The target is a GAF domain-containing protein from Massilicoli timonensis, possibly a single domain of it: MIHQSDKDTRLCRQLQALCEEIDDVVSLFANTSAFLNEVLEDINWVGFYIVKNGALQLSAFQGKPACVKIAKGKGVCGSAYAKRKVQRIANVHAFKGHIACDSASNSEIVLPIIIHDEVFAVLDIDSPKYDRFQAEDENFLRACVMIIETILTNILKNDL

The starting design is a 94-residue minibinder: GKEKEKKAEKAFEELVKKIKEKLKEIAKEEKGEKGEDNSLVEILLEQLIEILEQLAKKGIIVTFDEFKSLKSVKDIMDVIEKLKQIARNKLLEN

A model of the two together, with the target as the first chain:
């Protein structure tokens, strides 16, 4: 699947407009998950895990029931957390340490959400297709994460 | 005073103009032969301008040299992340 440049701009603008006035983390993640689920083709899960006590805790998502807690370094999500880097996996079954929460998923991309130089959460997207996520998809999703990080920074300013 | 603020505003506008031109060059090189705008470059430019404004308010001067070597959308995103870390690091504010 190839994203076109004009489509990516419109989608980023729509995400920003949808989310810029949101003042709650769970609401932000819920509407972002719903938005991405609607606009991305050939995915079967999209959602967030929030870092709690050094592990990933399931937050808002779209898709089938999923793992509730994921240890740091475990699976694709735990690797994105531990390495602080995007994990774009063409075949989840070949990924060492894969956690099979949904047997219909064949490829996955996980992006860390970093606030104040710490991983705050991860955005996780699964597809029933192999190699669904290409470099262009990663670029688009990194831009979405930058938008979400800006909004999160504003939300978290009011927390001591 | 007023003249100092006017000169700083003009220097910032010139920096933004140079950055915009550089990012448009990158957008052209990443587009196919159809020449459509790279949508991510426009979004990234807005993110970059926002962080540059924050750095300027903290007295941190960024020059165009930081952007001369950028060759891809990935490079633009990487420099934005670097600048965001500098803006939030108290050691760099002092």
């Amino acid at each position: 699947m190839i994203h076109q440049s004009d489509k990516d701009t419109r989608l980023c603008r729509q995400l920003q407009a949808l989310c810029e006035e949101i003042d709650d983390v769970v609401s932000l993640f819920a509407n972002t998950s719903a938005f991405l689920n609607e606009v991305l083709e050939d995915i079967n899960w999209v959602g967030f895990y929030i870092v709690k006590n050094g592990a990933l805790q399931l937050s808002a998502f779209q898709g089938k029931p999923a793992c509730v807690k994921i240890a740091k370094g475990k699976g694709v999500c735990g690797s994105a957390y531990a390495k602080r880097k995007v994990q774009r996996i063409a075949n989840v079954h070949a990924f060492k340490g894969h956690i099979a929460c949904d047997s219909a998923s064949n490829s996955e991309i996980v992006l860390p959400i970093i606030i104040h130089d710490e991983v705050f959460a991860v955005l996780d997207i699964d597809s029933p297709k192999y190699d669904r996520f290409q470099a262009e998809d990663e670029n688009f999703l990194r831009a979405c994460v930058m938008i979400i990080e800006t909004i999160l920074t504003n939300i978290l300013k009011n927390d001591l | 005073g007023k003249e100092k603020e006017k000169k700083a505003e003009k220097a910032f506008e010139e920096l933004v103009k140079k950055i915009k031109e550089k990012l448009k060059e990158i957008a052209k090189e990443e587009k196919g032969e159809k020449g459509e705008d790279n949508s991510l470059v426009e979004i990234l430019l807005e993110q970059l301008i926002e962080i540059l404004e924050q750095l300027a308010k903290k007295g941190i001067i960024v020059t165009f040299d930081e952007f001369k070597s950028l060759k891809s959308v990935k490079d633009i995103m990487d420099v934005i992340e670097k600048l965001k870390q500098i803006a939030r690091n108290k050691l760099l504010e002092n």

The site is mostly helical. It takes in the target's N-terminal helix around T9, C12 and R13, its C-terminal helix from N139 to T150, and a neighbouring loop at H116 and D117. The binder faces it with helices 2 and 3 and the loop leading into helix 2.

All structures and binding effects here come from computation, not experiment. Each variant mutates the binder and is compared with the incumbent, the best design so far.

## Variant 1: Moving charges

Problem: What do N38→K, L40→E and K84→A do to the starting design?

Solution: They are predicted to be harmful, and no reliable pose emerges. Binder N38, in the loop, and K84, on helix 3, only graze the target, while L40 on helix 2 packs against target N139. Glutamate there would put a charge near target D8, a plausible cost, though the mutations are not tested separately.

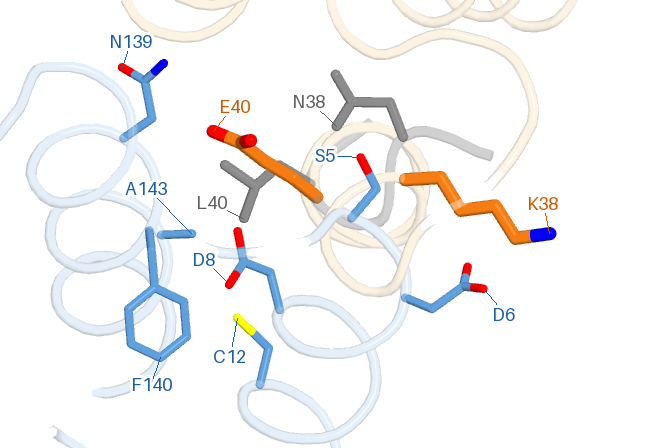
L40→E and N38→K laid onto the earlier pose near target D6, D8 and N139, with old side chains gray, new ones orange and target residues blue. In every panel, a dashed line is a polar contact in that particular model; some don't hold up in repeat predictions, and the text doesn't count them.

## Variant 2: Loop and helix 3

Problem: How does the binder fare with N38→Y, D78→Q and E81→D?

Solution: The prediction is harmful, with no dependable placement. On helix 3, binder D78 and E81 form salt bridges with target R142. Glutamine drops a charge and aspartate shortens the reach, which may weaken that pairing. The bulky tyrosine, at a position that brushed target T9, could also contribute.

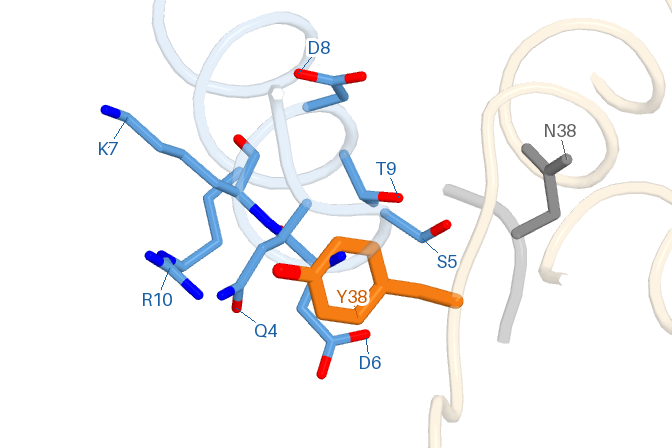
N38→Y laid onto the earlier pose, beside target D6, D8 and T9.

## Variant 3: Phenylalanines

Problem: What follows from L40→F, M77→F and D78→E?

Solution: This set is predicted to be harmful and leaves the pose uncertain. Binder L40 rests on target N139, and M77 on helix 3 lies across target N139, R142 and M146. Rigid rings may fit these spots less easily. Glutamate at 78 keeps the charge facing target R142 but changes its reach.

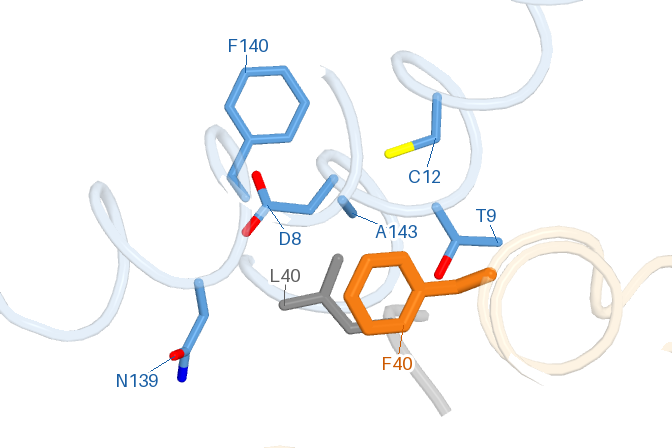
L40→F among target D8, C12, N139 and A143.

## Variant 4: Charged positions

Problem: What is the effect of E36→L, E42→R and R88→L?

Solution: Together they are predicted to be harmful, and the binder cannot be placed with confidence. Leucine removes the like charge that binder E36, in the loop, holds near target D6, and R88 on helix 3 only skims target H116. The likelier trouble is on helix 2, where E42 pairs with target R13 and arginine would turn attraction into repulsion.

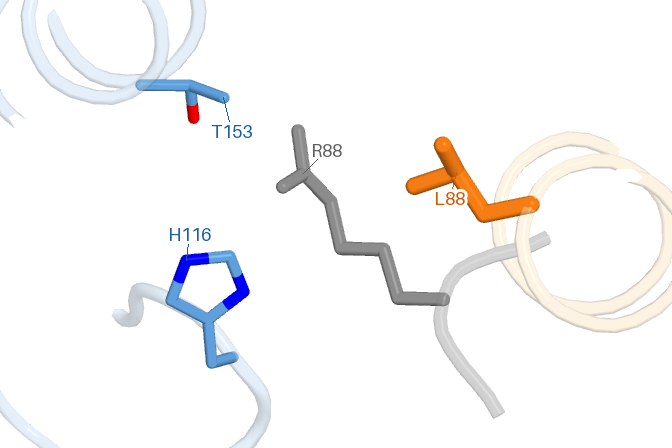
R88→L laid onto the earlier pose, near target H116 and T153.

## Variant 5: The start of helix 2

Problem: How do D37→N and L40→Y compare with the incumbent?

Solution: The pair is predicted to be harmful, again without a trustworthy pose. Binder D37 in the loop has only a glancing contact with target D6. Losing leucine's fit against target N139 therefore seems the more probable cause, although the evidence is indirect.

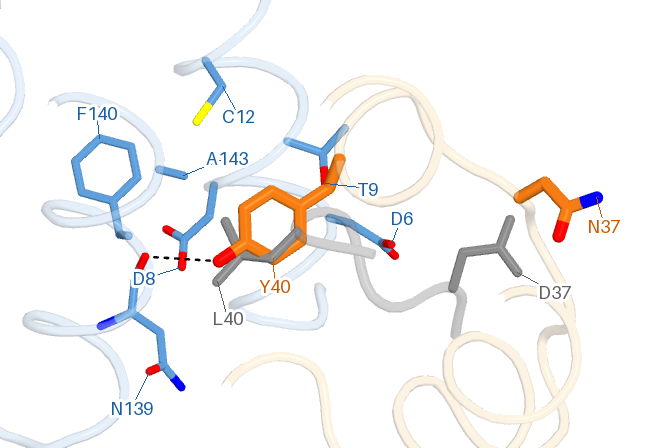
L40→Y and D37→N with target D6, D8, C12 and N139.

## Variant 6: Tryptophan and threonine

Problem: What happens with L40→W and E46→T?

Solution: These are predicted to be harmless, ranking about level, and the incumbent stays. The pose shifts. Binder W40 packs on target Q4 instead of N139, and T46 on helix 2 trades glutamate's salt bridge with target R13 for packing on T150. Binder Q47 gains a hydrogen bond to target E149, and binder K74 meets target N139.

Size alone thus cannot explain the earlier results at position 40: a large ring can be accommodated, here in a different arrangement.

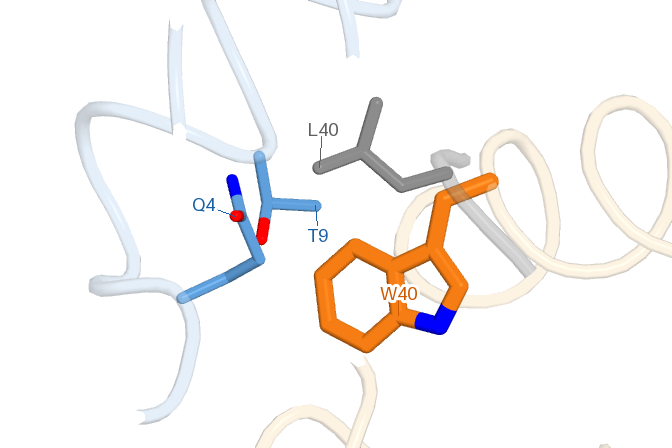
L40→W near target Q4 and T9, with the old binder laid onto the new pose.

## Variant 7: Positions 47 and 88

Problem: What comes of Q47→R with R88→A?

Solution: The combination is predicted to be helpful and becomes the incumbent. On helix 2, binder Q47 packed on target M146 and hydrogen-bonded to T150. In a shifted pose, arginine forms a salt bridge with target E149 and a hydrogen bond to the backbone of target I114. Binder E46 now also packs on target T150.

Binder A88 lightly touches target R84 and D117. The gain could come from the new pairing, from removing a long side chain beside the target's loop, or both.

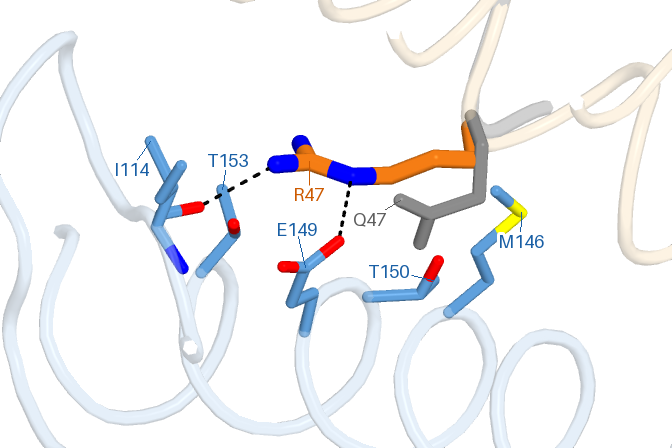
Q47→R near target I114, M146, E149 and T150, with the old binder laid onto the new pose.

## Variant 8: Along helix 2

Problem: How does the new incumbent respond to R47→Q, E50→I and Q54→E?

Solution: The result is predicted to be very helpful, and all three mutations are carried forward alongside A88. The pose moves again as binder Q47 returns to target M146 and T150. Binder S39 regains a backbone hydrogen bond to target T9, while binder N38 and L40 pack on target D6 and D8. Packing is lost between binder L40, I43 and L44 and target C12, Q16 and M146, respectively.

Binder I50 only brushes target T150, and E54 has no lasting contact. Their own contacts do little to explain so large a gain.

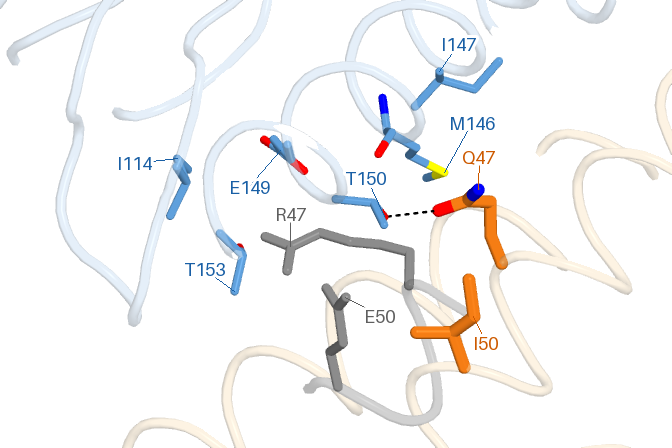
R47→Q and E50→I with target M146, E149, T150 and T153.

## Variant 9: Position 85

Problem: What does Q85→R do on its own?

Solution: It is predicted to be helpful and joins the incumbent. Glutamine on helix 3 scarcely reached target D117, whereas the longer arginine packs against it. A positive side chain probably suits this acidic loop residue, though no salt bridge is modelled. The gain comes even as binder E81 loses its packing on target M146.

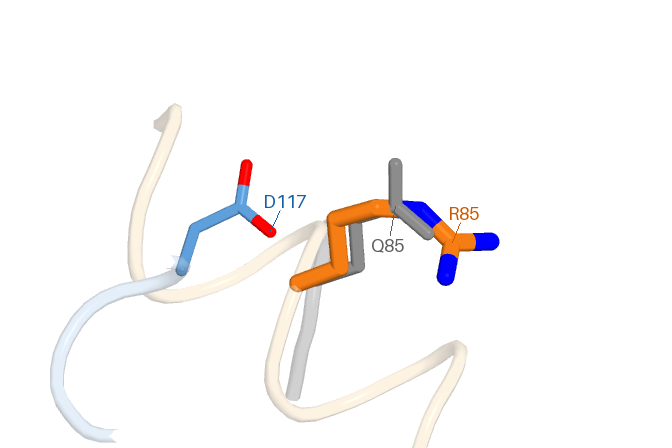
Q85→R beside target D117.

## Variant 10: Three separate sites

Problem: Where do I43→V, K74→E and E93→S leave the design?

Solution: They are predicted to be harmless, with no real gain, so none is kept. Binder I43 on helix 2 packs among target T9, C12, R13 and I147, and the smaller valine retains only C12. On helix 3, E74 replaces a like charge near target R142 with a hydrogen bond to target N139. Position 93, in the binder's tail, makes no steady contact either way.

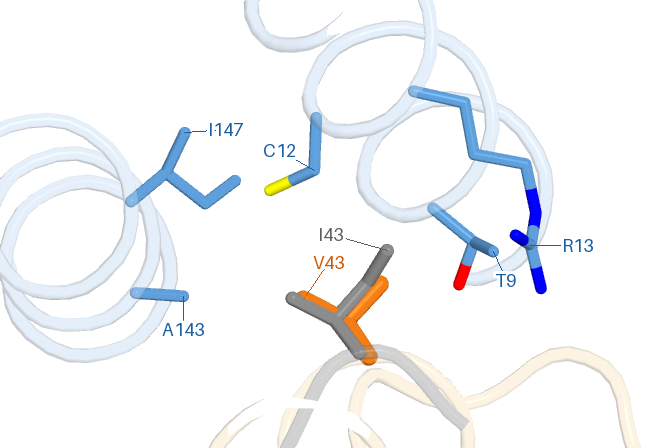
I43→V among target T9, C12, R13 and I147.

## Variant 11: Positions 37, 46 and 74

Problem: What do D37→E, E46→K and K74→Q bring?

Solution: The predicted effect is very harmful. Binder position 37 stays clear of the target, and Q74 packs on target N139. Binder K46 loses the salt bridge with target R13, and binder I43 loses its packing on that arginine too. Threonine at 46 was tolerated in another pose, so the cost may lie in bringing a positive charge near R13.

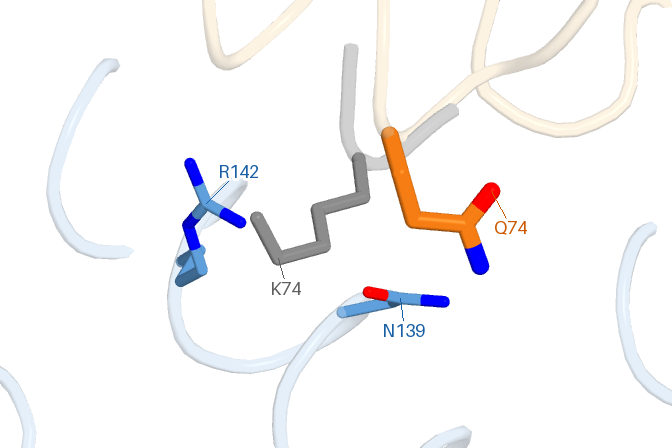
K74→Q beside target N139 and R142.

## Variant 12: Positions 37, 42 and 43

Problem: How does the incumbent take D37→N, E42→Q and I43→K?

Solution: These are predicted to be very harmful, and no convincing pose remains. Binder D37 has no steady contact to lose. Glutamine at 42 removes a charged partner of target R13, and lysine at 43 puts a positive charge where isoleucine packed against target C12 and I147. Unlike valine, lysine is poorly suited to burial, but either helix 2 mutation could be responsible.

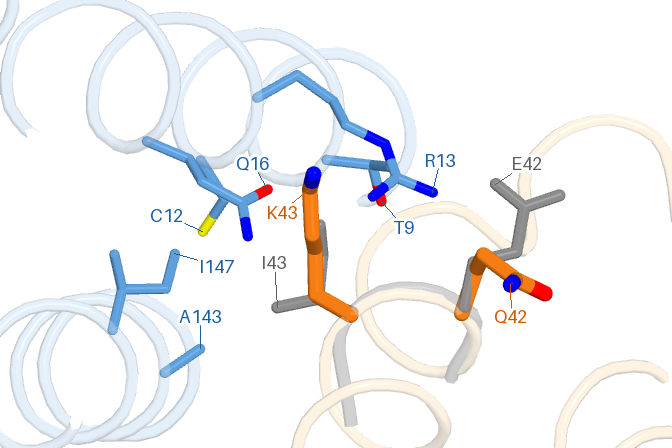
I43→K and E42→Q laid onto the earlier pose, near target C12, R13 and I147.

## Variant 13: Hydrophobic swaps

Problem: What changes with V73→I and M77→L?

Solution: The pair is predicted to be harmless, and the incumbent holds. On helix 3, binder I73 still packs on target N139, and L77 keeps methionine's contacts with target N139, R142 and M146. Binder L44 picks up target A143. This surface appears to accept similar aliphatic side chains.

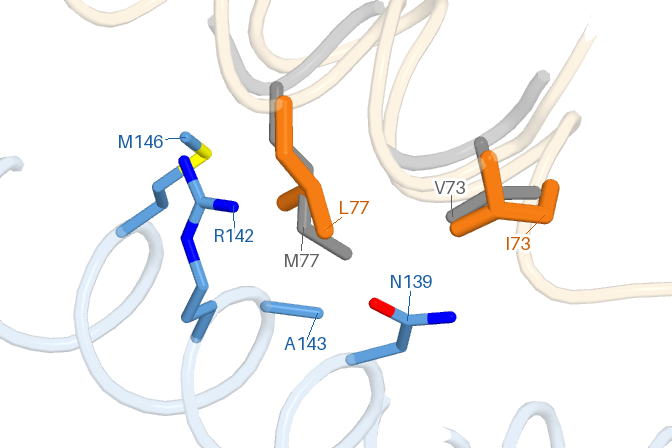
M77→L and V73→I against target N139, R142, A143 and M146.

## Variant 14: Position 47 alone

Problem: What does Q47→R do in the present background?

Solution: Here it is predicted to be very harmful. Arginine again reaches target E149 and the I114 backbone, and the pose shifts. Binder S39 loses its hydrogen bond to target T9, and binder L40 leaves target D8 and N139 for C12. Binder I43 and L44 gain packing on target Q16 and M146.

The salt bridge seems to come at the expense of a better overall seating. Variant 7's gain may have come from R88→A, or depended on the different residues then at 50, 54 and 85.

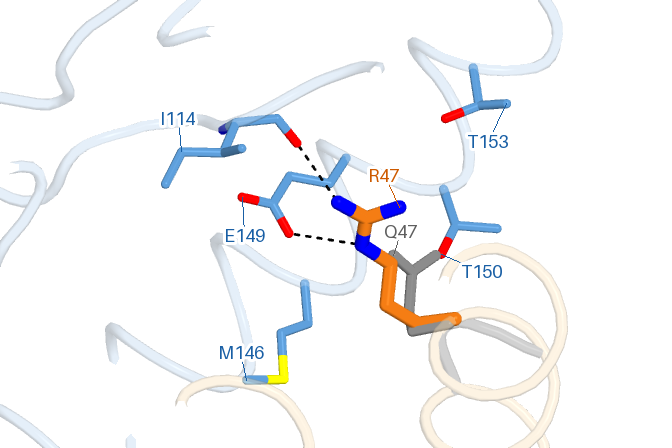
Q47→R near target I114, E149 and T150, with the old binder laid onto the new pose.

## Variant 15: Positions 47 and 65

Problem: What happens when D65→E accompanies Q47→R?

Solution: This too is predicted to be very harmful. Binder position 65 lies in a loop without steady target contact. Binder R47 pairs with target E149 and this time also packs on M146, but the pose still moves. Binder S39 and L40 find other contacts while giving up the same ones as before, which points again to the arginine.

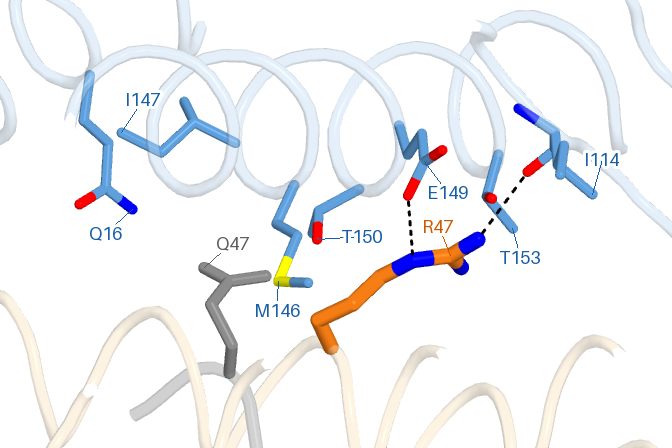
Q47→R with target I114, M146, E149 and T150.

## Variant 16: Position 74 alone

Problem: What is K74→E worth by itself?

Solution: It is predicted to be harmless but no better, and is not adopted. Glutamate removes the like charge near target R142 and both packs on and hydrogen-bonds to target N139. The contacts look more favorable, so they do not explain the unchanged result.

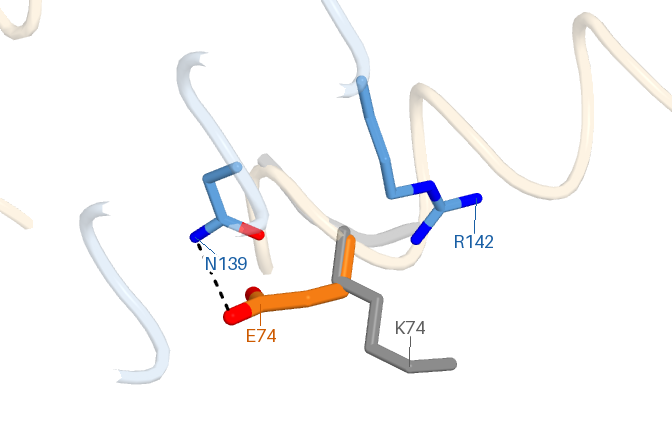
K74→E beside target N139 and R142.

## Variant 17: Positions 39, 73 and 84

Problem: What results from S39→K, V73→L and K84→Y?

Solution: The set is predicted to be very harmful, with no reliable pose. In the incumbent, binder S39 makes a backbone hydrogen bond to target T9, V73 packs on target N139, and K84 forms a salt bridge with target E149. Tyrosine cannot keep that bridge, and lysine may crowd the binder's loop, but the blame cannot be divided.

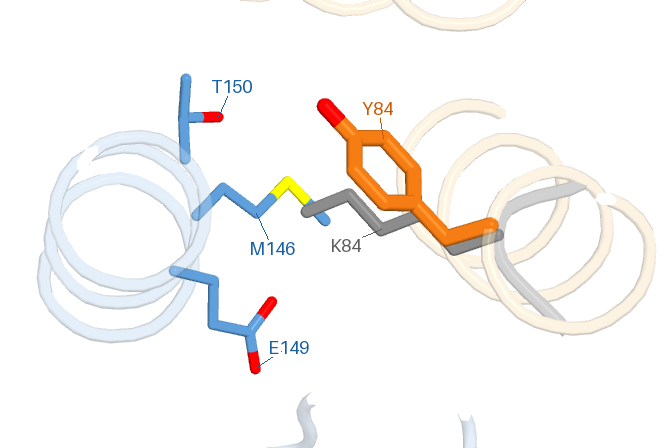
K84→Y laid onto the earlier pose, near target M146, E149 and T150.

## What the target wants

The best design overall is variant 9: GKEKEKKAEKAFEELVKKIKEKLKEIAKEEKGEKGEDNSLVEILLEQLIIILEELAKKGIIVTFDEFKSLKSVKDIMDVIEKLKRIAANKLLEN

It differs from the start by E50→I, Q54→E, Q85→R and R88→A. It is predicted to bind far better, with a confidently modelled interface.

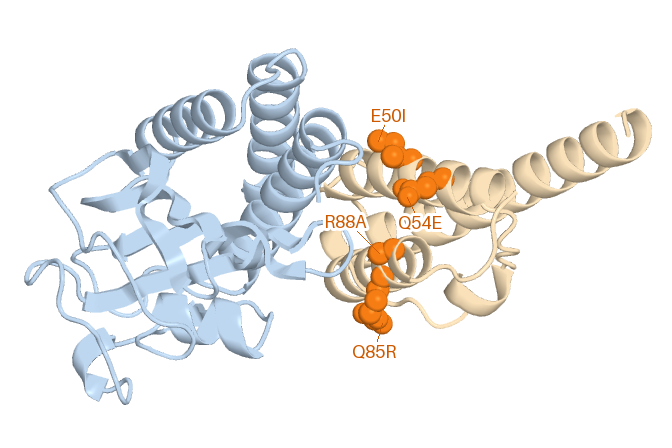
The final complex, with the target pale blue, the binder pale orange and side chains that differ from the start as orange spheres.

The predictions favor an aliphatic center. Binder L40 and I43 lie between the target's terminal helices, while V73, M77 and I80 cover target N139, R142 and M146. Valine at 43, isoleucine at 73 and leucine at 77 are tolerated in combinations.

Around that center they favor matching charges: binder E42 and E46 for target R13, D78 and E81 for target R142, K31 for target D6, and K84 for target E149. The target's H116 and D117 loop is met by binder R85, a small A88 and a hydrogen-bonding N89. Glutamine at 47, bonded to target T150, supports the pose in which binder S39 meets target T9.

The predictions argue against arginine at 47 in this final background. Less directly, since these mutations came in groups, they disfavor charges at 40 or 43, positive residues at 42 or 46, and weakening the acids that face target R142.